Mutations in a minibinder against the putative HTH-type transcriptional regulator YusO

Target (YusO) sequence: MDILDGFYCFRIGAVTRRLWRYVNSEYAKYGITVGQTFILFDLLNHDGSPVKDVAERVQVDSPAVTGFVDRLVREGLVERVMDQDDRRVMKLHLTPKGRDLAVTLLPVAQTLNKKIEELVGKKEITKLLEILDIIEEAV

Starting binder sequence: QSYRDLLKEEAEDMIQAHAEDYFLKANGGPDKLTKEDKKNVKEIRSAFKDFAAGFDGDDLLLIEEILMGSNGDNSAAEALIILLMENQ

The two are predicted to dock like this:
């Protein structure tokens, strides 16, 4: 077989890019990318978070989160609000439009997860998630 | 709006944010960019726009992966910013 097929970092990376392409193609009709949905879904549970807290939870560098947020602010989905206690801290809030979109997208994301579960099997997906946790903790 | 166009616009915003971060760090962390820094950020964004003009969606996903970094490791994103500065 091809040498690269035996390298786990190659296989995981290639699958990740194909999965992101698939999910982004499903989100395009809503005018949003999968990366932007990570921000929206995070704020659905953690409204009023500073950029660095969002970045830590979504495991993305803070400047990248700022780039996502700049787009979301221009689209009226997120707003920046200065922290009353620390003027150097800007908190991120979902707008009503952003919250409505996030709520609309949750069942879309769940349907995409369900499709993957049907292809692979729920038991196998549970094992995969456990394996990913092991790898993430070791590296 | 096509998926590729959405990603390209998003990547441009991420490039701008990374360029701004680069200059703020280089200045020792002031709250604001200098006039020269803002000019340089604009040039970096423009250079990226030209650099990425022929990129398809898969190319743009790879660029976004680089720009997203990992837990404070933005060395690859910084290298891209430096490359874009030198391309002018």
């Amino acid at each position: 077989m091809d040498i690269l097929d035996g390298f786990y970092c190659f296989r995981i990376g290639a699958v990740t890019r194909r999965l992101w392409r698939y999910v982004n193609s499903e989100y395009a009709k809503y005018g949003i990318t999968v990366g932007q949905t990570f921000i929206l879904f995070d704020l659905l549970n953690h409204d009023g978070s500073p950029v660095k807290d969002v970045a830590e939870r979504v495991q993305v560098d803070s400047p990248a989160v700022t780039g996502f947020v700049d787009r979301l602010v221009r689209e009226g989905l997120v707003e920046r609000v200065m922290d009353q206690d620390d003027r150097r801290v800007m908190k991120l809030h979902l707008t009503p439009k952003g919250r409505d979109l996030a709520v609309t997208l949750l069942p879309v994301a769940q349907t995409l997860n369900k499709k993957i579960e049907e292809l692979v099997g729920k038991k196998e997906i549970t094992k995969l998630l456990e394996i990913l946790d092991i790898i993430e903790e070791a590296v | 709006q096509s998926y590729r166009d959405l990603l390209k616009e998003e990547a441009e915003d991420m490039i701008q944010a990374h360029a701004e971060d680069y200059f703020l760090k280089a200045n020792g962390g002031p709250d604001k960019l200098t006039k020269e820094d803002k000019k340089n950020v604009k040039e970096i964004r423009s250079a990226f726009k030209d650099f990425a003009a022929g990129f398809d969606g898969d190319d743009l996903l790879l660029i976004e992966e680089i720009l997203m970094g990992s837990n404070g490791d933005n060395s690859a994103a910084e290298a891209l910013i430096i490359l874009l500065m030198e391309n002018q």

All structures described here, and every gain, loss or absence of effect, are computational predictions rather than measurements.

1. Glu9→Gln. In the starting binder, which is the first baseline, Glu9 of helix 1 lies against target Arg71 and forms a salt bridge with it. Predicted affinity is essentially unchanged, and the baseline is kept. The neutral amide only grazes Arg71, while binder Asn71 gains a backbone hydrogen bond with target Asp61. This salt bridge therefore appears dispensable, or easily compensated.

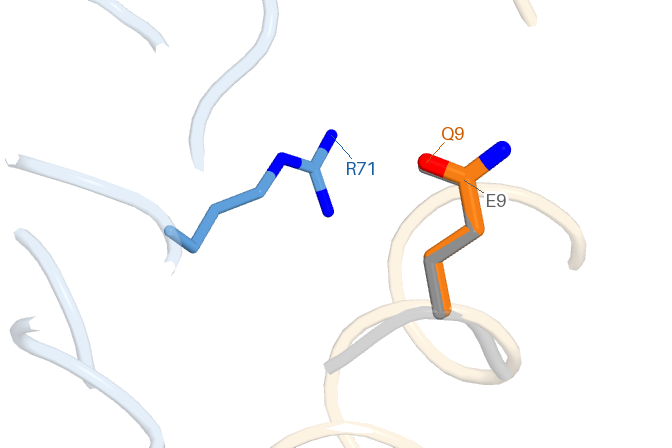
Binder Glu9→Gln beside target Arg71, with the old side chain in gray, the new one in orange and the target in blue. The close-ups each come from a single predicted structure, whose polar contacts are dashed; the description keeps to bonds found in a majority of the models.

2. Tyr3→Gln/Asp13→Ala. In binder helix 1, Tyr3 rests on target Arg21 and Asn24, while Asp13 contacts target Gly67 and pairs with Arg74. The modelled interaction is about as strong as before, and neither mutation is kept. Gln3 hydrogen-bonds to the backbone of target Arg21 and touches Asn24 and Ser25; Ala13 lies against target Gly67 and Asp70. Binder Glu9 takes over the salt bridge to Arg74, which may cushion the loss of the aspartate.

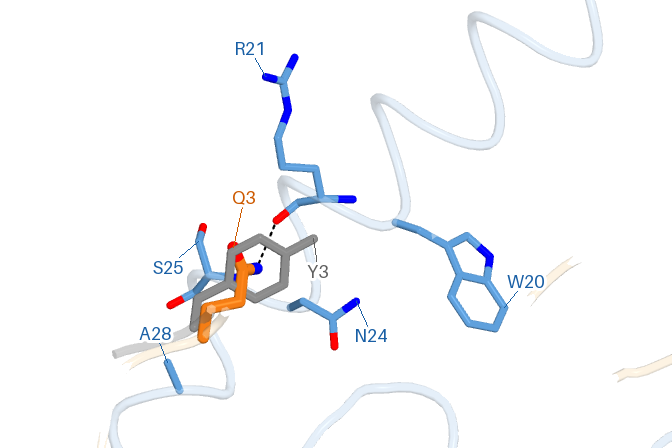
Tyr3→Gln, with target Trp20, Arg21, Asn24, Ser25 and Ala28.

3. Glu10→Asp. Binder Glu10, in helix 1, hydrogen-bonds to target Thr33 and Gln36 and sits against Thr33 and Phe68. Predicted affinity increases, and this variant becomes the baseline. Asp10 retains those interactions, fits against target Gln36 and adds a salt bridge to Arg71. Binder Leu6 also reaches target Ile32, although binder Met14 loses target Gly67. A side chain shorter by one methylene probably places the carboxylate better among its polar partners.

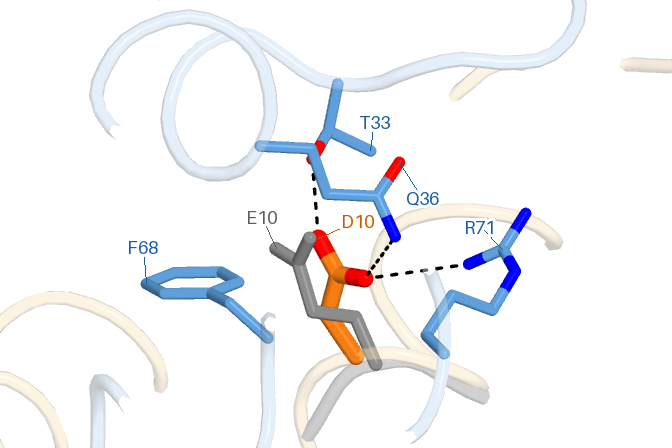
Glu10→Asp, with target Thr33, Gln36, Phe68 and Arg71.

4. Tyr3→Gln/Gly57→Val. Binder Tyr3 now touches target Arg21, Asn24 and Ser25, whereas Gly57 in binder helix 3 has no persistent partner. The modelled interaction gets stronger, and both mutations are carried forward. Gln3 hydrogen-bonds to the backbone of target Arg21 and contacts Arg21 and Asn24, and Val57 also leans on Arg21. Binder Ser70 gains a backbone hydrogen bond with target Asp61, while binder Leu6 loses target Ile32. Valine plausibly offers nonpolar surface to the arginine's long side chain, but neither mutation is tested alone.

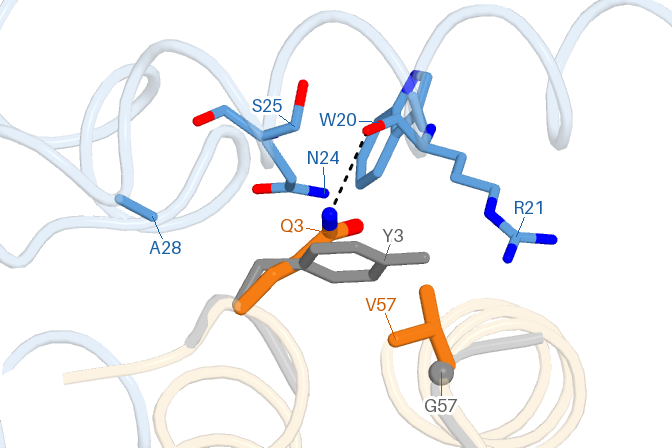
Tyr3→Gln/Gly57→Val, with target Trp20, Arg21, Asn24, Ser25 and Ala28.

5. Leu61→Ile/Met68→Leu/Asn71→Val. In binder helix 3, Leu61 contacts target Trp20 and Arg21, and Met68 contacts target Trp20, Phe38, Val60 and Phe68. Met68 and binder loop residue Asn71 both make backbone hydrogen bonds with target Asp61. Predicted affinity holds level, and the baseline stands. Ile61 adds target Arg17, Leu68 keeps every partner except Phe38, and Val71 trades its hydrogen bond for contact with target Glu56 and Gln59. The target's hydrophobic patch seems to accept other aliphatic side chains of similar size.

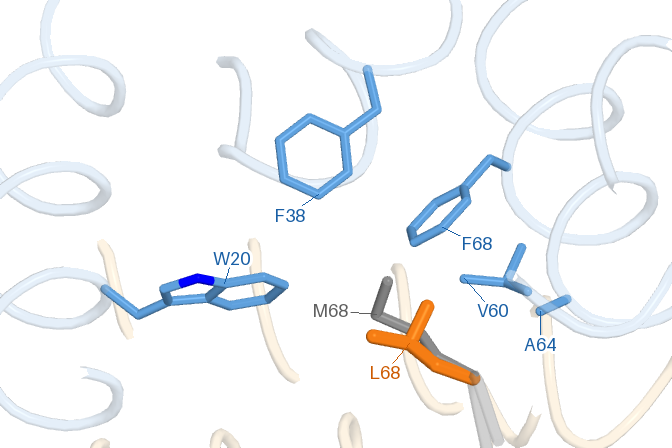
Met68→Leu, with target Trp20, Phe38, Val60, Ala64 and Phe68.

6. Gln3→Arg/Leu7→Phe/Asn71→Gln. Binder Gln3 engages target Arg21 and Asn24, Leu7 of binder helix 1 rests on target Thr33, and binder Asn71 hydrogen-bonds with target Asp61. Predicted affinity decreases sharply, and the variant is dropped. Arg3 loses the backbone hydrogen bond and brings a positive charge near target Arg21. Phe7 adds target Asn24, while Gln71 touches target Glu56 in place of Asp61. Repulsion between the arginines and the lost hydrogen bonds are plausible causes, though their shares cannot be separated.

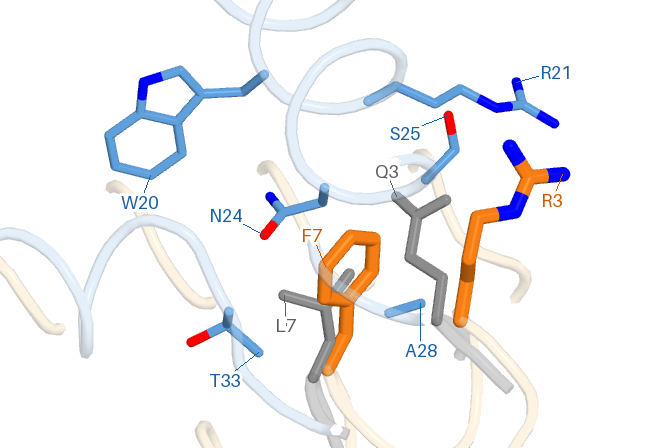
Gln3→Arg/Leu7→Phe, with target residues including Arg21, Asn24, Ser25, Ala28 and Thr33.

7. Ile81→Val. Ile81 lies in binder helix 4 and makes no lasting contact with the target. The modelled interaction is neither stronger nor weaker, so isoleucine stays. Val81 is likewise away from the interface, which probably explains why removing a methyl group matters little, despite small contact gains elsewhere.

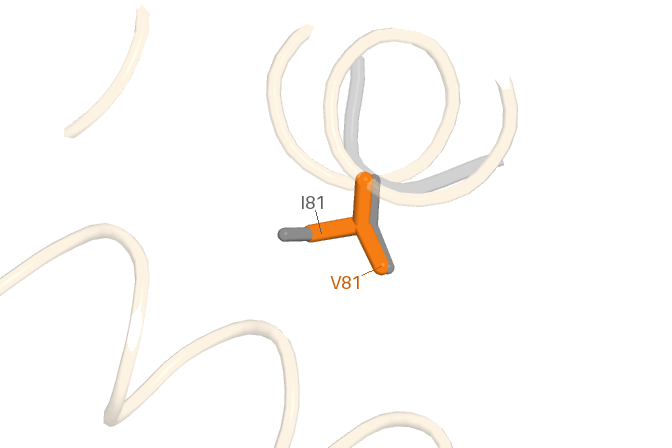
Ile81→Val, with no target residue near enough to be drawn.

8. Glu9→Leu/Met14→Tyr. In binder helix 1, Glu9 pairs with target Arg71, and Met14 lies over target Ala64 and Phe68. The modelled interaction gets much weaker, and the baseline is retained. The binder can no longer be placed reliably, so new contacts cannot be assigned. Because removing the charge at position 9 is tolerated in variant 1, a poor fit of the rigid tyrosine ring is a reasonable suspicion, but the leucine may also contribute.

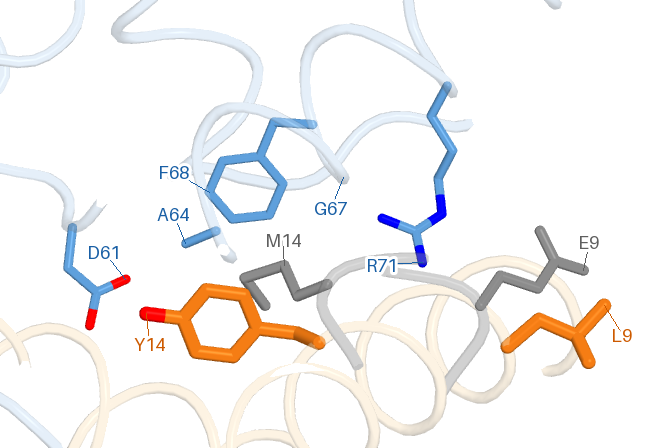
Glu9→Leu/Met14→Tyr, with target Asp61, Ala64, Gly67, Phe68 and Arg71.

9. Leu7→His/Asp13→Ser. Binder Leu7 touches target Thr33, and binder Asp13 contacts target Gly67 while forming a salt bridge with Arg74. A large decrease in predicted affinity follows, and both mutations are discarded. His7 gains a hydrogen bond to target Asn24, but Ser13 keeps only the Gly67 contact, and binder Gln3 and Val57 both disengage from target Arg21. Binder Glu9 also approaches the like-charged target Glu75. Since variant 2 tolerates losing Asp13, the cost may reflect a salt bridge left unreplaced this time, the disturbance around Arg21, or both.

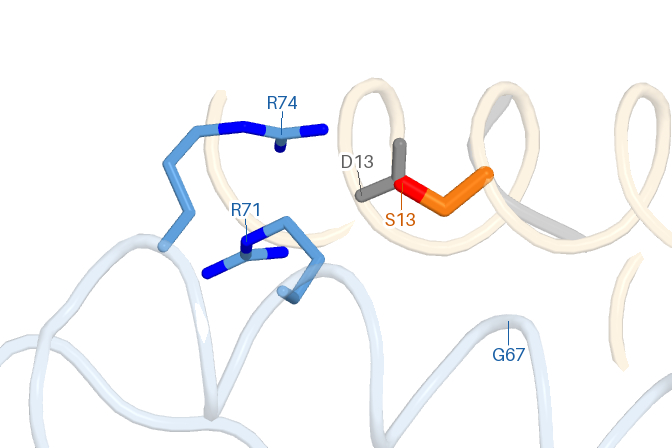
Asp13→Ser, with target Gly67, Arg71 and Arg74.

10. Asp10→Tyr/Ala17→Arg/Leu62→Gln. In binder helix 1, Asp10 engages target Thr33, Gln36 and Phe68, and Ala17 sits against target Pro63 and Thr66. Leu62 of binder helix 3 only brushes target Arg17. Predicted affinity decreases greatly, leaving the baseline in place. No dependable binding arrangement emerges, so contacts cannot explain the result. The two helix 1 mutations put large side chains where small ones fit, and crowding or loss of the carboxylate may be responsible.

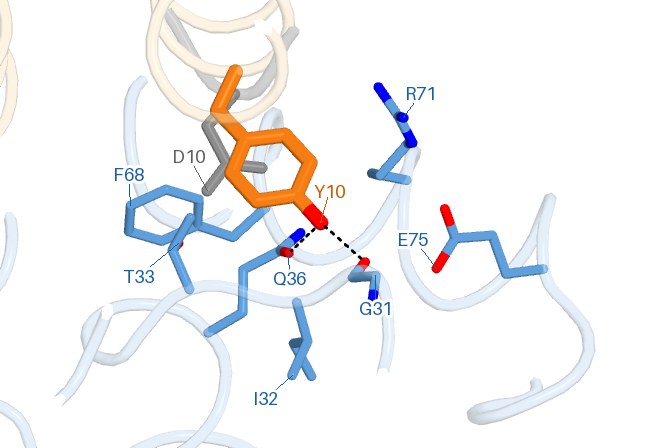
Asp10→Tyr, with target residues including Thr33, Gln36, Phe68 and Arg71.

11. Gln16→Glu. Gln16 belongs to binder helix 1 but has no regular partner on the target. There is no appreciable change in predicted affinity, and the mutation is not adopted. Glu16 finds no partner either, and binder Ser70 loses its backbone hydrogen bond with target Asp61. Extra negative charge apparently offers little where it meets no target arginine.

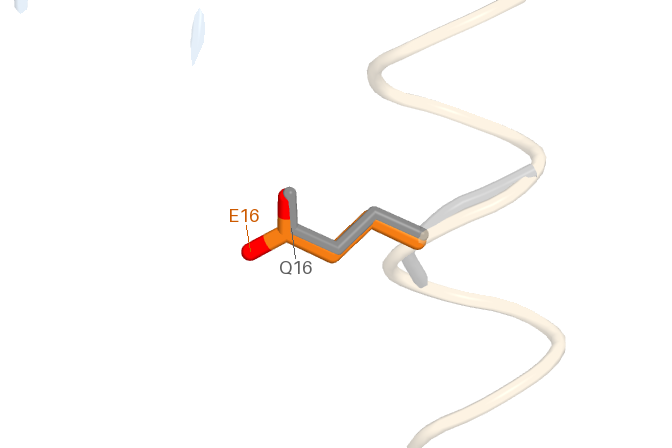
Gln16→Glu, with no target residue close enough to show.

12. Glu64→Asp. Glu64, in binder helix 3, makes only glancing contact with target Trp20, Gly35 and Phe68. The modelled interaction keeps about the same strength, and the baseline is unchanged. Asp64 has no consistent contact, and binder Met68 loses target Phe38. The glutamate probably contributes little, so shortening it costs little.

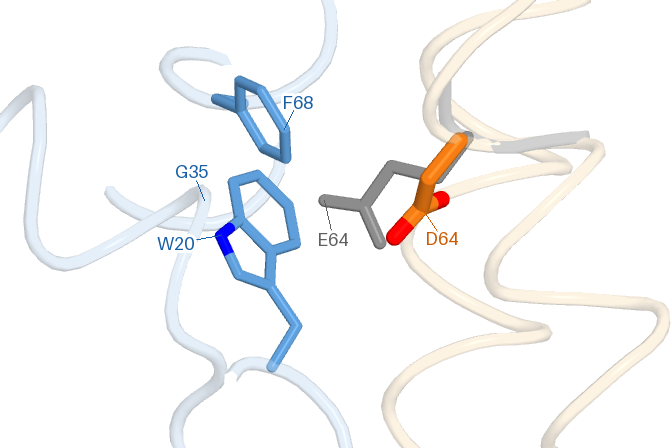
Glu64→Asp, with target Trp20, Gly35 and Phe68.

13. Glu64→Met. The same binder glutamate, at the edge of target Trp20, Gly35 and Phe68, is exchanged for a flexible nonpolar residue. Predicted affinity stays about where it was, and Glu64 remains. Met64 settles against target Phe68, but binder Asp10, Met68 and Ser70 each lose a contact, with target Gln36, Phe38 and Asp61 respectively. The local gain may be offset by these losses.

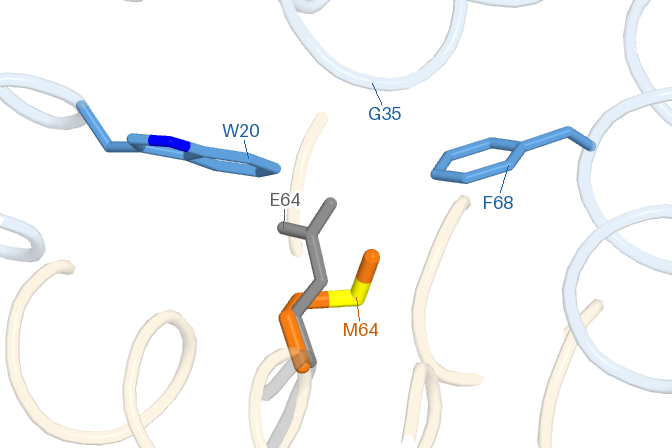
Glu64→Met, with target Trp20, Gly35 and Phe68.

14. Gln1→Arg/Glu9→Gly/Met14→Ser. The binder's N-terminal Gln1 skims target Ala28 and Arg71, its Glu9 pairs with that arginine, and its Met14 covers target Ala64 and Phe68. The modelled interaction gets far weaker, and the variant is set aside. The binder's placement is too uncertain to yield contacts. Serine would remove hydrophobic surface, glycine could destabilize helix 1, and arginine could repel target Arg71. Replacement of Met14 is shared with variant 8, which suggests its importance without isolating it.

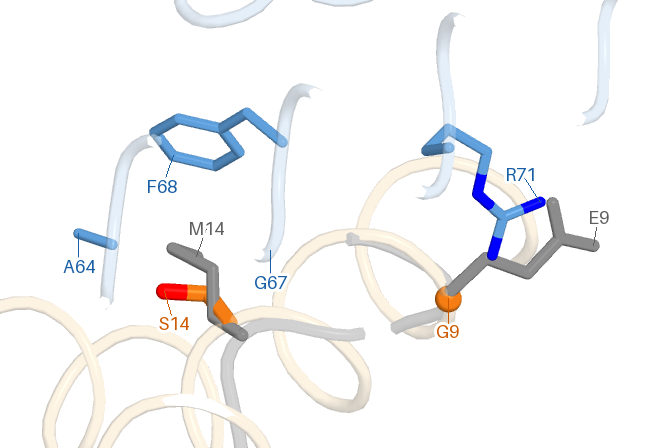
Glu9→Gly/Met14→Ser, with target Ala64, Gly67, Phe68 and Arg71.

15. Asp59→Glu/Leu62→Glu/Glu64→Gln. All three lie in binder helix 3: Asp59 has no stable contact, Leu62 grazes target Arg17, and Glu64 lightly touches target Trp20, Gly35 and Phe68. Predicted affinity increases, and all three mutations enter the baseline. Gln64 now rests against target Trp20, Glu59 remains unengaged, and Glu62 still only grazes Arg17. Binder Leu6 regains target Ile32, while binder Ser70 loses its bond with target Asp61. A neutral amide may suit the aromatic surface, and Glu62 may attract Arg17 at a distance, but no single mutation can be credited.

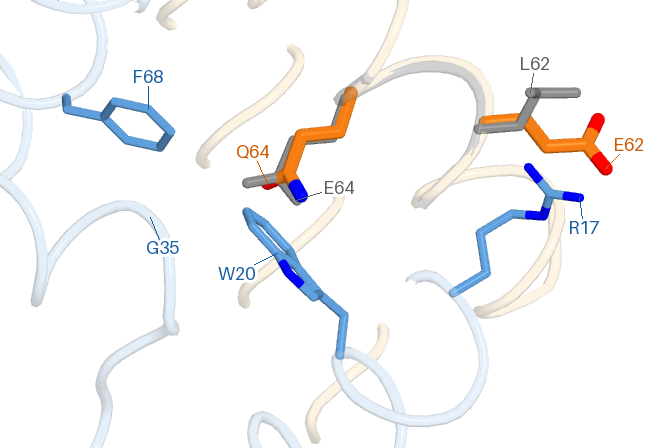
Leu62→Glu/Glu64→Gln, with target Arg17, Trp20, Gly35 and Phe68.

16. Asn71→Gly. In this baseline, binder loop residue Asn71 is only loosely associated with target Ala55, Glu56, Gln59, Val60 and Asp61. The effect on predicted affinity is neutral, and asparagine is kept. Gly71 makes a backbone hydrogen bond with Asp61, while binder Leu7 loses target Thr33 and binder Asp10 sits less closely against target Gln36. The asparagine side chain seems to add little.

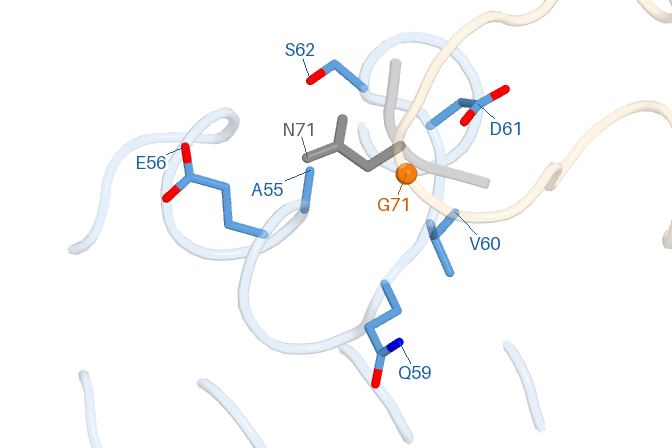
Asn71→Gly, with target Ala55, Glu56, Gln59, Val60, Asp61 and Ser62.

17. Asp10→Glu/Glu62→Lys. Binder Asp10 hydrogen-bonds to target Thr33 and Gln36, contacts Phe68 and forms a salt bridge with Arg71; binder Glu62 is at the fringe of target Arg17. Predicted affinity decreases steeply, and the baseline stands. Glu10 keeps the hydrogen bonds but loses the salt bridge and the close fit to Gln36, undoing the gains of variant 3. Lys62 remains marginal to Arg17, where its positive charge could add a further penalty.

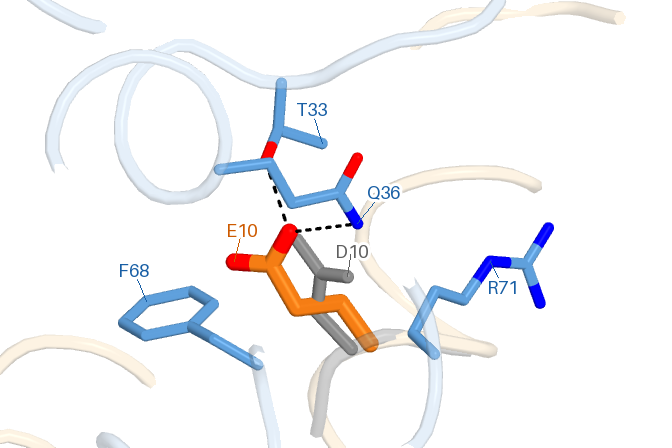
Asp10→Glu, with target Thr33, Gln36, Phe68 and Arg71.

18. Gly69→Pro. Gly69, in the binder loop after helix 3, lightly touches target Gln59 and Asp61. The modelled interaction gets weaker, so glycine is retained. Pro69 just reaches target Ser62, and the neighbouring binder Met68 loses its main-chain hydrogen bond to the backbone of target Asp61. Binder Leu7 and Asp10 also lose some packing. Proline's restricted geometry probably disfavors the loop shape that brings the two backbones together.

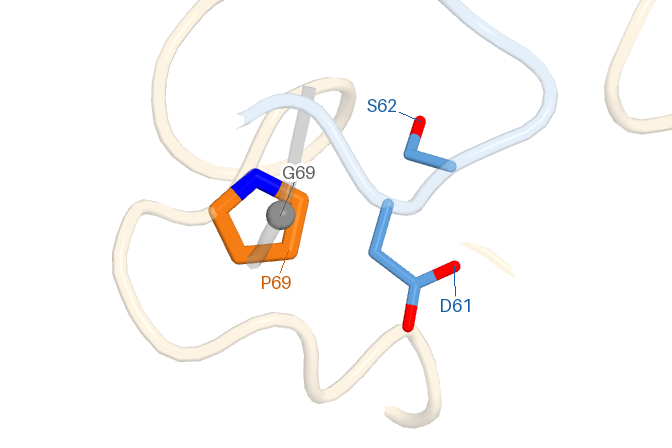
Gly69→Pro, with target Asp61 and Ser62.

19. Lys8→Ala. Lys8, in binder helix 1, has no sustained contact with the target. Predicted affinity is effectively the same, and lysine stays. Ala8 makes no lasting contact either, although binder Gln3 lies less closely against target Arg21. This side chain appears to play little part in recognition.

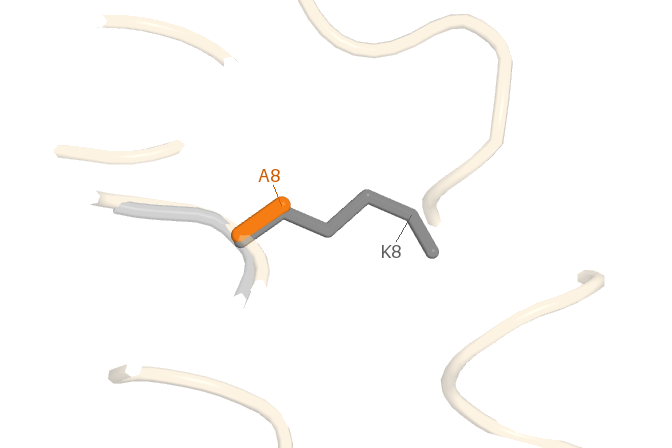
Lys8→Ala, with no target residue near enough to appear.

The best design overall is variant 15, whose predicted affinity is far higher than that of the starting binder and whose interface is modelled with confidence. It carries Tyr3→Gln/Glu10→Asp/Gly57→Val/Asp59→Glu/Leu62→Glu/Glu64→Gln.

Final binder sequence: QSQRDLLKEDAEDMIQAHAEDYFLKANGGPDKLTKEDKKNVKEIRSAFKDFAAGFDVDELLEIQEILMGSNGDNSAAEALIILLMENQ

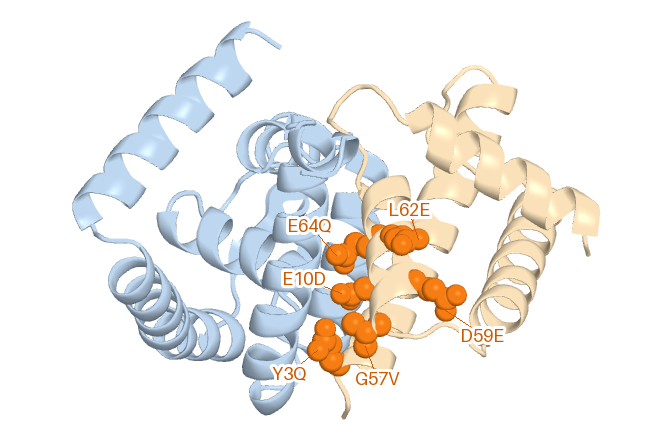
The whole final complex, with the target in pale blue, the binder in pale orange and the side chains that differ from the start as orange spheres.

The predictions favor a binder that covers the target's hydrophobic patch with helices 1 and 3 and meets the surrounding arginines with acidic residues. The clearest preference, and the only gain isolated by a single mutation, is for aspartate over glutamate at binder position 10, where the short carboxylate reaches target Thr33, Gln36 and Arg71. Binder Glu9, Asp13, Asp58 and Glu65 pair with target Arg71, Arg74, Arg21 and Arg17, respectively. The first two charges can each be lost in some contexts, and the last two are untested.

On the nonpolar surface formed by target Trp20, Val60, Ala64 and Phe68, the models favor keeping methionine at binder position 14 and medium-sized hydrophobic residues at 61 and 68. Glutamine at 64 borders this patch, while glutamine at 3 and valine at 57 engage target Arg21, although the evidence for these three comes only from combined mutations. A small residue at binder position 17 fits against target Pro63 and Thr66, and glycine at 69 appears to let the binder backbone meet target Asp61. Binder positions 8, 16, 71 and 81 tolerate the single mutations tried.

The predictions argue against proline at binder position 69. With less certainty, because the mutations come in groups, they also disfavor positive charge near target arginines (binder positions 1, 3 and 62), ring-bearing side chains at 7, bulky residues at 10 and 17, and tyrosine or serine in place of Met14.